# Substitutions in a nanobody against a cyanobacterial glycosyltransferase-like domain

The site posed a mixed chemical problem: a binder had to cover aromatic, proline and methionine side chains, mostly on loops, while accommodating the charged and polar groups beside them. The target was a glycosyltransferase subfamily 4-like N-terminal domain-containing protein from Cyanophyceae, and the binder was a 115-residue nanobody. All structures and binding changes came from computational predictions of each variant's interface, and none was measured.

Target sequence: MNWDNNSIVIHSNFPFHVEDWAYPSLKKGIGGSEEAIIYLSQELVRLGYQVTVFNKCGDMEGEYNRVVYKSVDKFNPQDNFNIFIFHRAWTQPMQMKVKAKKLRFGYTTTLNYFRQ

Starting nanobody: QVQLQESGGGLVQAGGSLRLSCAVSGIAASTTITYWYRQAPGKQRELVAIIFSTGYPVYADSAKGRFTISRDNTKNTVYLQMDNLKPEDTAVYYCNAYKRRSEYWGQGTQVTVSS

Predicted complex (target, then binder):
Amino acid sequence: MNWDNNSIVIHSNFPFHVEDWAYPSLKKGIGGSEEAIIYLSQELVRLGYQVTVFNKCGDMEGEYNRVVYKSVDKFNPQDNFNIFIFHRAWTQPMQMKVKAKKLRFGYTTTLNYFRQ
Amino acid sequence: QVQLQESGGGLVQAGGSLRLSCAVSGIAASTTITYWYRQAPGKQRELVAIIFSTGYPVYADSAKGRFTISRDNTKNTVYLQMDNLKPEDTAVYYCNAYKRRSEYWGQGTQVTVSS
């Protein structure tokens, strides 16, 4: 699949103890990493990007504040991305090679970097 | 009911090989994203390898070049081939499968690599 020139895809697949989450989870209280992605994705939409988040969103799969949440099992790493953000998905760096025009990478220690 | 059953662990000398199996029942493994994790005593559980529903594999740096994840859809089984094993690979290995709303774990299989 070829993602549009104004698209941003955020991949965030946290460790096995993370509850399903998306925008509606804010009112129940969730982890700081999940909140950071929700706020970052909304800021990127405000800047004019089409934003899709691949995560463990469960029954909350859908669109909120123009951010699309898709279940991580639907992610295809062989797609052609525009801007790809790999966020704190695992307990250690993984060798996932994606084709993107712009690639941003973060794991456990870079949360504040992505909140800019 | 969905169940994941690991097998193929054991004791092996350094430089040896093992193949771990994760037999999946109750769901098609080809519709999931499947992981191998490991946990050594006193350490945090760490991700070793991923196979996406498309069959695309991803590896941790510690596993790349030595380990191979694969899936046999006719047996509904995910494998971890481990070659050139080192004492540092000693751990309990767990398979984990995720599909929308649901996450499933195996019980783990012990791998012990002696020098």
């Amino acid at each position: 699949m070829n993602w549009d020139n104004n698209s941003i895809v955020i991949h965030s697949n946290f460790p096995f103890h993370v509850e399903d989450w998306a925008y509606p989870s804010l009112k129940k209280g969730i982890g700081g990493s999940e909140e950071a992605i929700i706020y970052l994705s909304q800021e990127l939409v405000r800047l004019g990007y089409q934003v899709t988040v691949f995560n463990k969103c469960g029954d909350m799969e859908g669109e909120y504040n123009r951010v699309v949440y898709k279940s991580v099992d639907k992610f295809n790493p062989q797609d052609n991305f525009n801007i790809f953000i790999f966020h704190r998905a695992w307990t250690q760096p993984m060798q996932m090679k994606v084709k993107a025009k712009k690639l941003r990478f973060g794991y456990t220690t870079t949360l504040n970097y992505f909140r800019q | 009911q969905v169940q994941l059953q690991e097998s193929g662990g054991g004791l092996v000398q350094a430089g040896g090989s093992l193949r771990l199996s994760c037999a999946v029942s109750g769901i098609a493994a080809s519709t999931t994203i499947t992981y191998w994790y490991r946990q050594a005593p006193g350490k945090q559980r760490e991700l070793v390898a991923i196979i996406f529903s498309t069959g695309y594999p991803v590896y941790a740096d510690s596993a790349k070049g030595r380990f191979t994840i694969s899936r046999d859809n006719t047996k509904n089984t995910v494998y971890l081939q481990m070659d050139n094993l080192k004492p540092e690979d000693t751990a309990v290995y767990y398979c984990n499968a995720y599909k929308r709303r649901s996450e499933y774990w195996g019980q783990g299989t012990q791998v012990t690599v002696s020098s």

Numbering ran sequentially along each chain, without an antibody scheme. In the starting model, CDR2 and nearby framework covered target F75, P77, W90, M94 and M96, while CDR3 formed salt bridges with target K56, D59 and E61. The starting nanobody served as the first lead.

## Design 1: I33P/V58I/Y98L

Binder I33 in CDR1 had rested on target D73, V58 in CDR2 on target M94 and M96, and Y98 in CDR3 on target K56 and V72. The predicted effect of I33P/V58I/Y98L on binding was detrimental, and the current lead stood. The variant could not be placed reliably. Proline may have distorted CDR1, but its effect was not isolated.

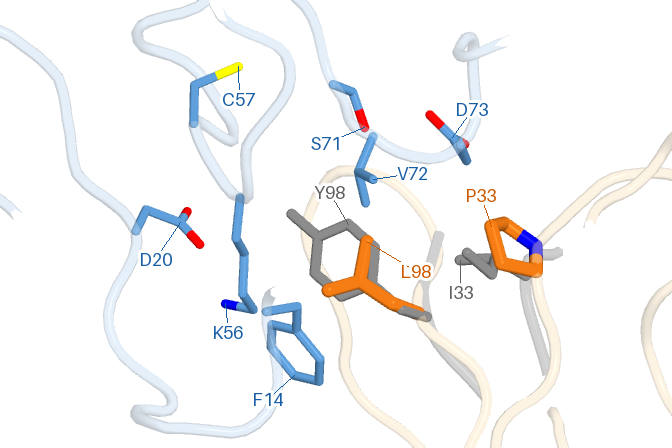
Y98L and I33P near target F14, K56, V72 and D73, with old side chains gray, new ones orange and target residues blue. Each close-up shows one of several predicted models, with close polar atoms joined by dashes; the discussion ignores those that don't recur across predictions.

## Design 2: F52Q/T54A/V58Q

In CDR2, F52 had covered target F75, P77 and M96, T54 had grazed target N76 and Q78, and V58 had met target M94 and M96. The F52Q/T54A/V58Q substitutions reduced predicted affinity and were dropped. No dependable binding geometry emerged, though polar glutamines plausibly suited this hydrophobic patch poorly.

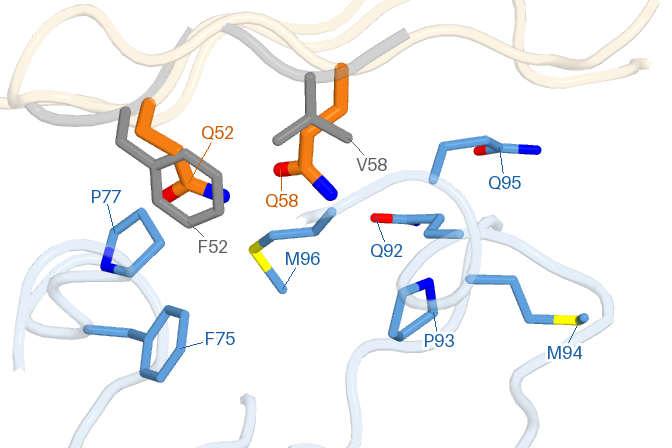
F52Q and V58Q near target F75, P77, M94 and M96.

## Design 3: T54V

Binder T54 had made only glancing contact with target N76 and Q78. What T54V did in the model was raise affinity, making this the current lead. V54 settled against target N76, and binder K64 gained a hydrogen bond to target Q95. Exchanging a hydroxyl for a methyl probably improved packing while preserving the branched shape.

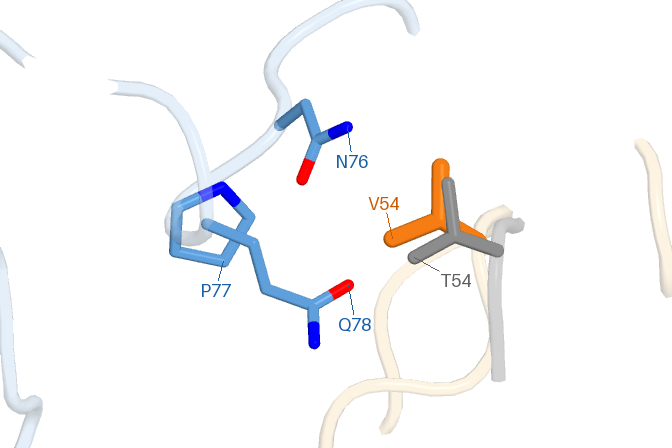
T54V beside target N76, P77 and Q78.

## Design 4: F52Y

Binder F52 had lain against target F75, P77 and M96. The computed verdict on F52Y: it seemed to help binding, and it was kept. Y52 retained those contacts and added hydrogen bonds to target H11 and N13. The ring apparently stayed on its hydrophobic patch while the new hydroxyl reached polar partners at the edge.

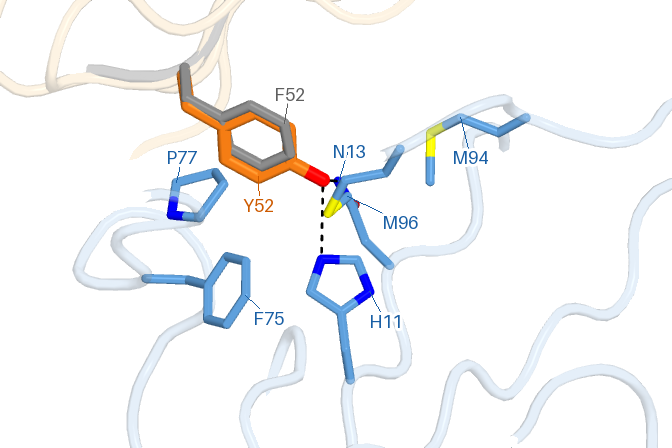
F52Y among target H11, N13, F75, P77 and M96.

## Design 5: Y35W/Y59L/R101K

Y35 in CDR1 had hydrogen-bonded to target N13, Y59 in CDR2 had brushed target M94 and Q95, and R101 in CDR3 had touched target G58 and paired with target D59. The modelled effect of Y35W/Y59L/R101K on binding was favorable, and all three were carried forward.

W35 lay against target F14 and P15, L59 remained peripheral, and K101 preserved the salt bridge. Binder positions 35 and 52 both lost their hydrogen bonds to target N13. The indole's broader nonpolar surface may have compensated, but this design could not apportion credit.

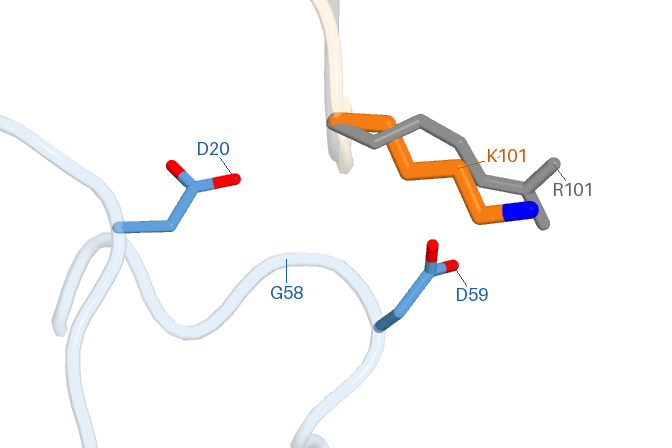
R101K near target D20, G58 and D59.

## Design 6: I33L

Binder I33 had by now been in contact with target F14, V72 and D73. The I33L substitution enhanced predicted affinity and joined the current lead. L33 kept the same partners, while other contacts shifted: binder V58 reached target Q95, for example, and binder L47 left target F16. Leucine's different branching may have let the interface settle more comfortably.

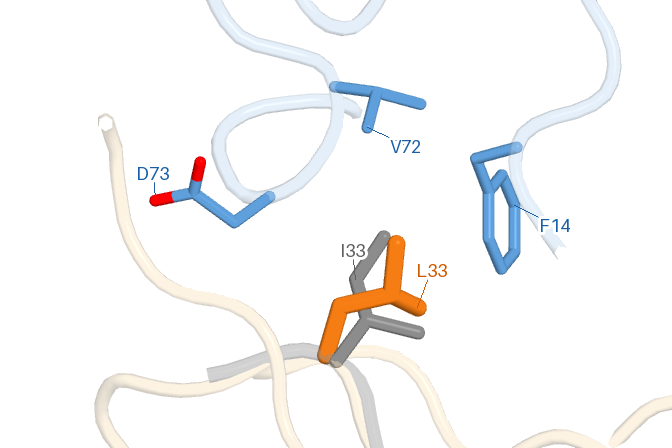
I33L against target F14, V72 and D73.

## Design 7: Y56W

Y56 in CDR2 had rested on target P77 and Q78 and hydrogen-bonded to the backbone of target K97. What Y56W did was lower predicted affinity sharply, so it was discarded. W56 maintained the packing but not the hydrogen bond, and binder I50 and Y52 lost contact with target F14. A larger ring apparently could not replace a well-placed hydroxyl.

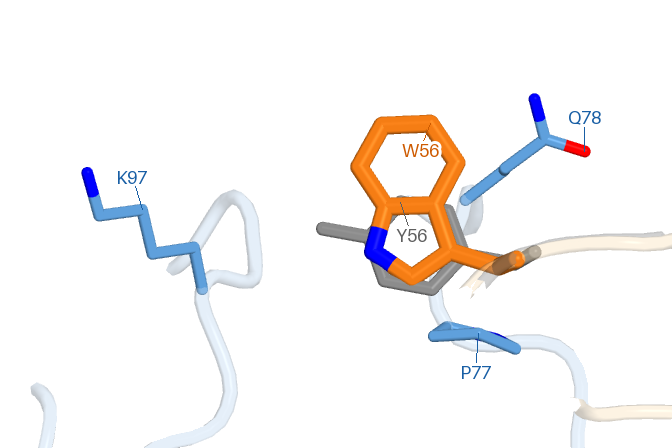
Y56W beside target P77, Q78 and K97.

## Design 8: Y98N/K99R/E103W

In CDR3, Y98 had contacted target K56, V72 and D73, K99 had skimmed target D73, and E103 had formed a salt bridge with target K56. The prediction for Y98N/K99R/E103W: it seemed to hurt binding badly, and the current lead was retained.

N98 and R99 made little contact, while W103 lay on target P15 and K56. Losing both the packing and the opposite charge around that lysine was a plausible cause, though the contributions were not separated.

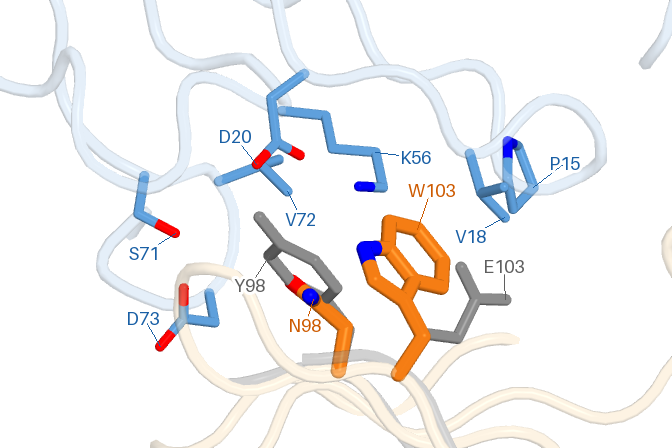
Y98N and E103W near target P15, K56, V72 and D73.

## Design 9: Y56L

Binder Y56 had spanned target P77, Q78 and the K97 backbone. The computed effect of Y56L on binding was strongly detrimental, and tyrosine stayed. L56 touched only target P77, suggesting that hydrophobicity was insufficient without tyrosine's reach and hydrogen bond.

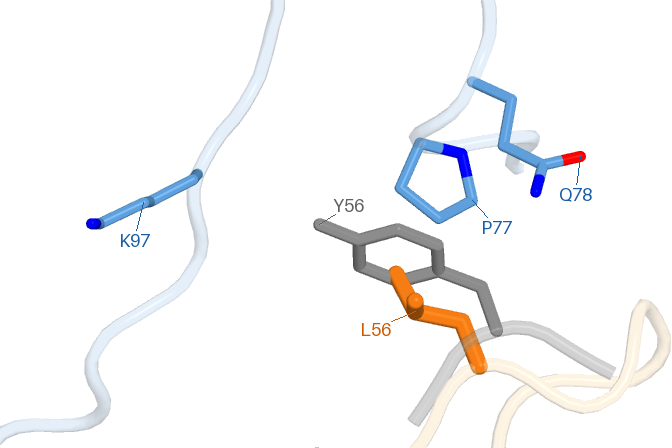
Y56L beside target P77, Q78 and K97.

## Design 10: L59Y

Binder L59 had only brushed target M94 and Q95. The L59Y substitution, a return to the starting residue, reduced predicted affinity and was not kept. Y59 merely grazed target Q95, so the contacts did not explain the difference. The reversal did suggest that leucine had contributed to the gain in design 5.

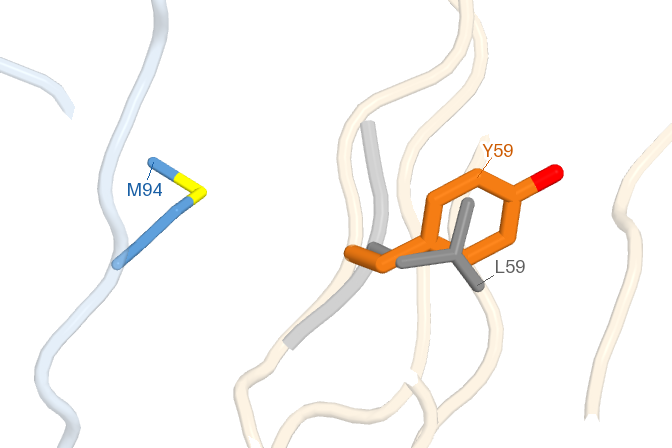
L59Y near target M94.

## Design 11: L33M/R100K/K101S

Binder L33 had contacted target F14, V72 and D73, and K101 had lain on target G58 and D59. Binder R100 had paired with target E61, touched S71 and bonded through its backbone to D73. What L33M/R100K/K101S did was lower modelled affinity greatly, leaving the current lead unchanged.

M33 and K100 kept their predecessors' contacts, and S101 hydrogen-bonded to target D59. Some packing was lost at target F14, G58 and Q95, but the contacts did not clearly explain so large a drop.

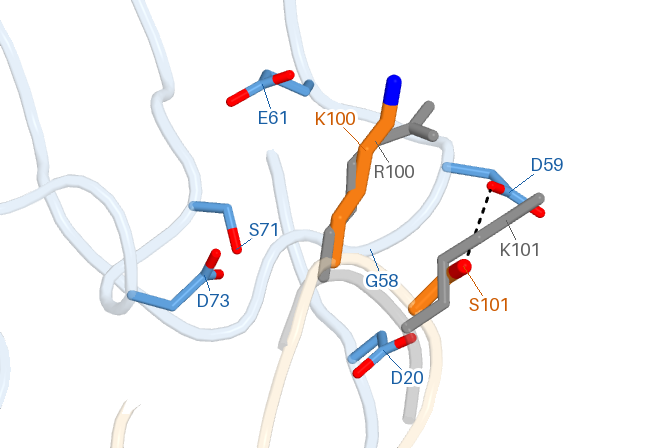
R100K and K101S near target G58, D59, E61, S71 and D73.

## Design 12: Y56S

Binder Y56 had combined packing on target P77 and Q78 with its bond to the K97 backbone. The modelled verdict on Y56S: it seemed to hurt binding severely, and it was dropped. S56 touched target P77 and hydrogen-bonded to Q78, but was probably too short to reach K97. Tryptophan, leucine and serine had all lost that backbone bond, pointing to a shared cause.

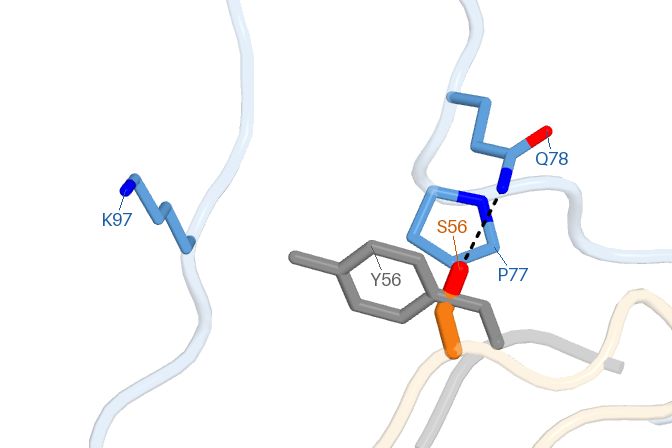
Y56S beside target P77, Q78 and K97.

## Design 13: Y52F

Binder Y52 had hydrogen-bonded to target H11 and nestled among target F14, F75, P77 and M96. The predicted effect of Y52F on binding was strongly detrimental, so Y52 remained. F52 lost the bond to target H11 and the contact with F14 but kept the rest. Since only the hydroxyl was removed, this supported the reading of design 4.

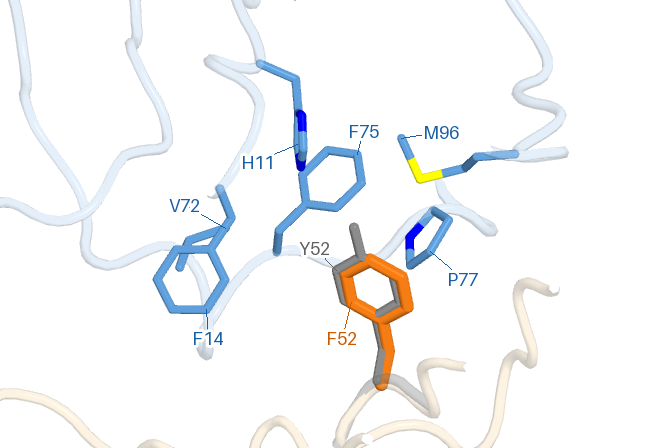
Y52F among target H11, F14, F75, P77 and M96.

## Design 14: Y98W

Binder Y98 had sat against target K56, V72 and D73. The Y98W substitution greatly reduced expected affinity and was discarded. The arrangement of the complex was uncertain, so no new contacts could be assigned. The indole may have been too bulky for this position.

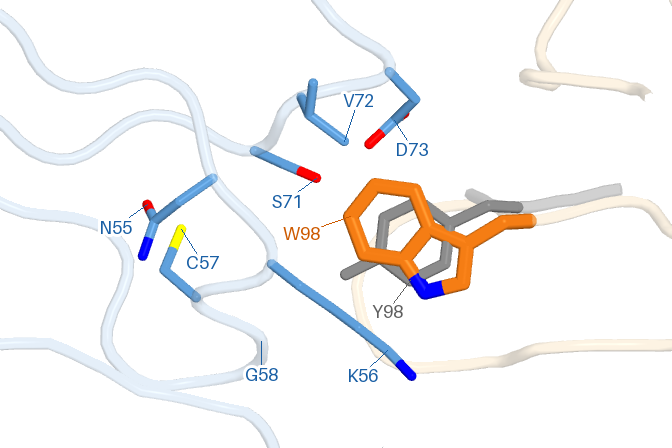
Y98W near target K56, S71, V72 and D73.

## Design 15: Y52M

Binder Y52 had linked target H11 with the hydrophobic patch around F75. What Y52M did was lower computed affinity steeply, and the current lead stood. No trustworthy placement was found. Flexible methionine offered neither a flat ring nor a hydroxyl, and probably missed the benefit of both.

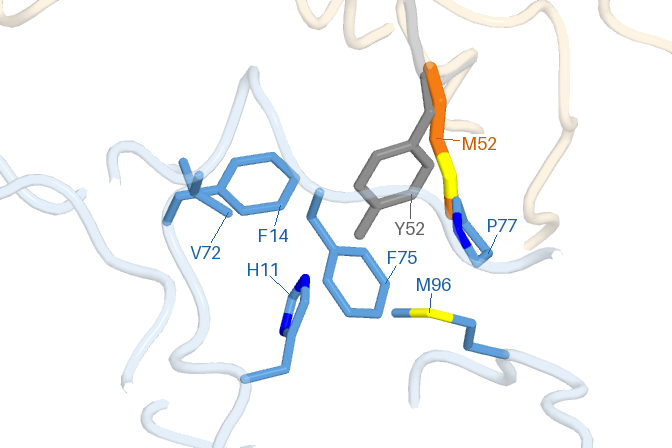
Y52M, laid onto the earlier design's pose, near target H11, F14, F75, P77 and M96.

## Design 16: L33A/Y52K/V58I

Binder L33 had met target F14, V72 and D73, Y52 had engaged target H11 and the neighboring patch, and V58 had covered target M94, Q95 and M96. The prediction for L33A/Y52K/V58I: it seemed to hurt binding greatly, and none of it was kept.

The model did not settle on a reliable complex. A charge on the hydrophobic patch and reduced packing from alanine were both plausible causes. V58I, again accompanied by other substitutions, could not be judged alone.

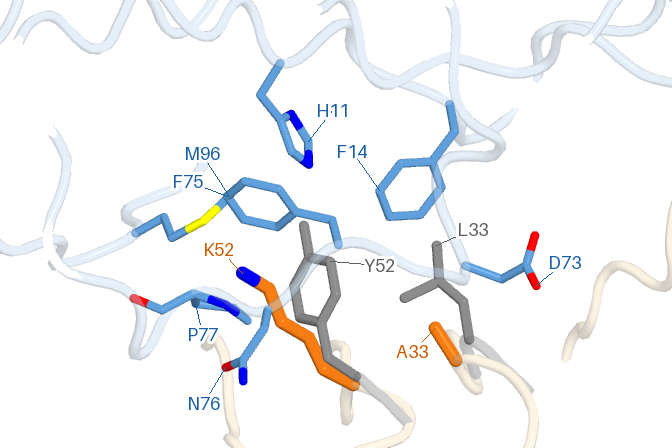
Y52K and L33A, laid onto the earlier design's pose, near target H11, F14, D73, F75 and M96.

## Design 17: Y98L/R100S

Binder Y98 had contacted target K56, V72 and D73, while R100 had formed a salt bridge with target E61 and engaged S71 and D73. The predicted effect of Y98L/R100S on binding was favorable, and this became the current lead.

L98 retained contact with target K56 and D73. S100 gave up the salt bridge but made backbone hydrogen bonds to target S71 and D73. Smaller side chains may have helped CDR3 fit this stretch, although neither substitution was tested alone. Y98L had also appeared in design 1, so that loss may have come from its companions or the different background.

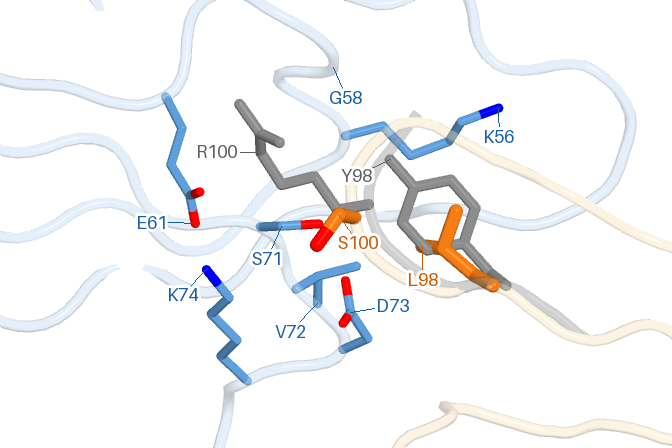
Y98L and R100S near target K56, E61, S71, V72 and D73.

## The final design and what the predictions favored

Design 17 was the best overall, with predicted binding far better than that of the starting nanobody. It carried I33L/Y35W/F52Y/T54V/Y59L/Y98L/R100S/R101K.

Final nanobody: QVQLQESGGGLVQAGGSLRLSCAVSGIAASTTLTWWYRQAPGKQRELVAIIYSVGYPVLADSAKGRFTISRDNTKNTVYLQMDNLKPEDTAVYYCNALKSKSEYWGQGTQVTVSS

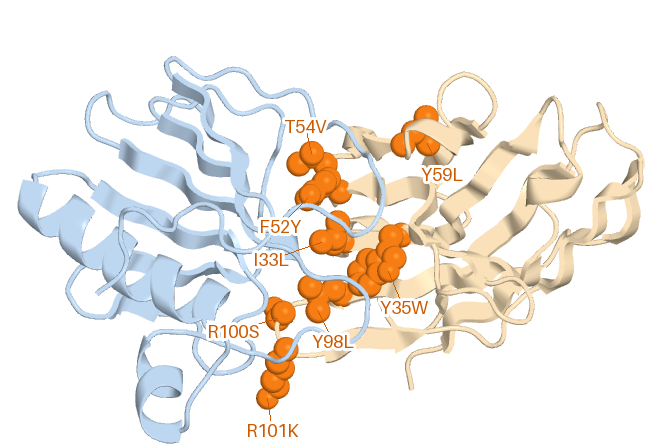
The whole final complex, with the target pale blue, the binder pale orange and side chains that differ from the start as orange spheres.

The predictions most clearly favored tyrosines at binder positions 52 and 56, each combining ring packing with a hydrogen bond. Y52 covered target F75, P77 and M96 while reaching H11, and Y56 covered target P77 and Q78 while reaching the K97 backbone.

Around them, the models favored nonpolar side chains. Single substitutions supported binder L33, V54 and L59, whereas W35, on target F14 and P15, arrived only in combination. Binder L47, I50 and V58 covered target W90 and M94.

In CDR3, the favored arrangement combined leucine at 98 and serine at 100 with salt bridges from binder K101 to target D59 and from binder E103 to target K56. The salt bridge to target E61 appeared dispensable. The predictions argued against replacing either CDR2 tyrosine or putting tryptophan at binder position 98. More tentatively, since the evidence came from combined substitutions, they disfavored proline or alanine at 33, a polar side chain at 58, and removing the charges at 101 and 103.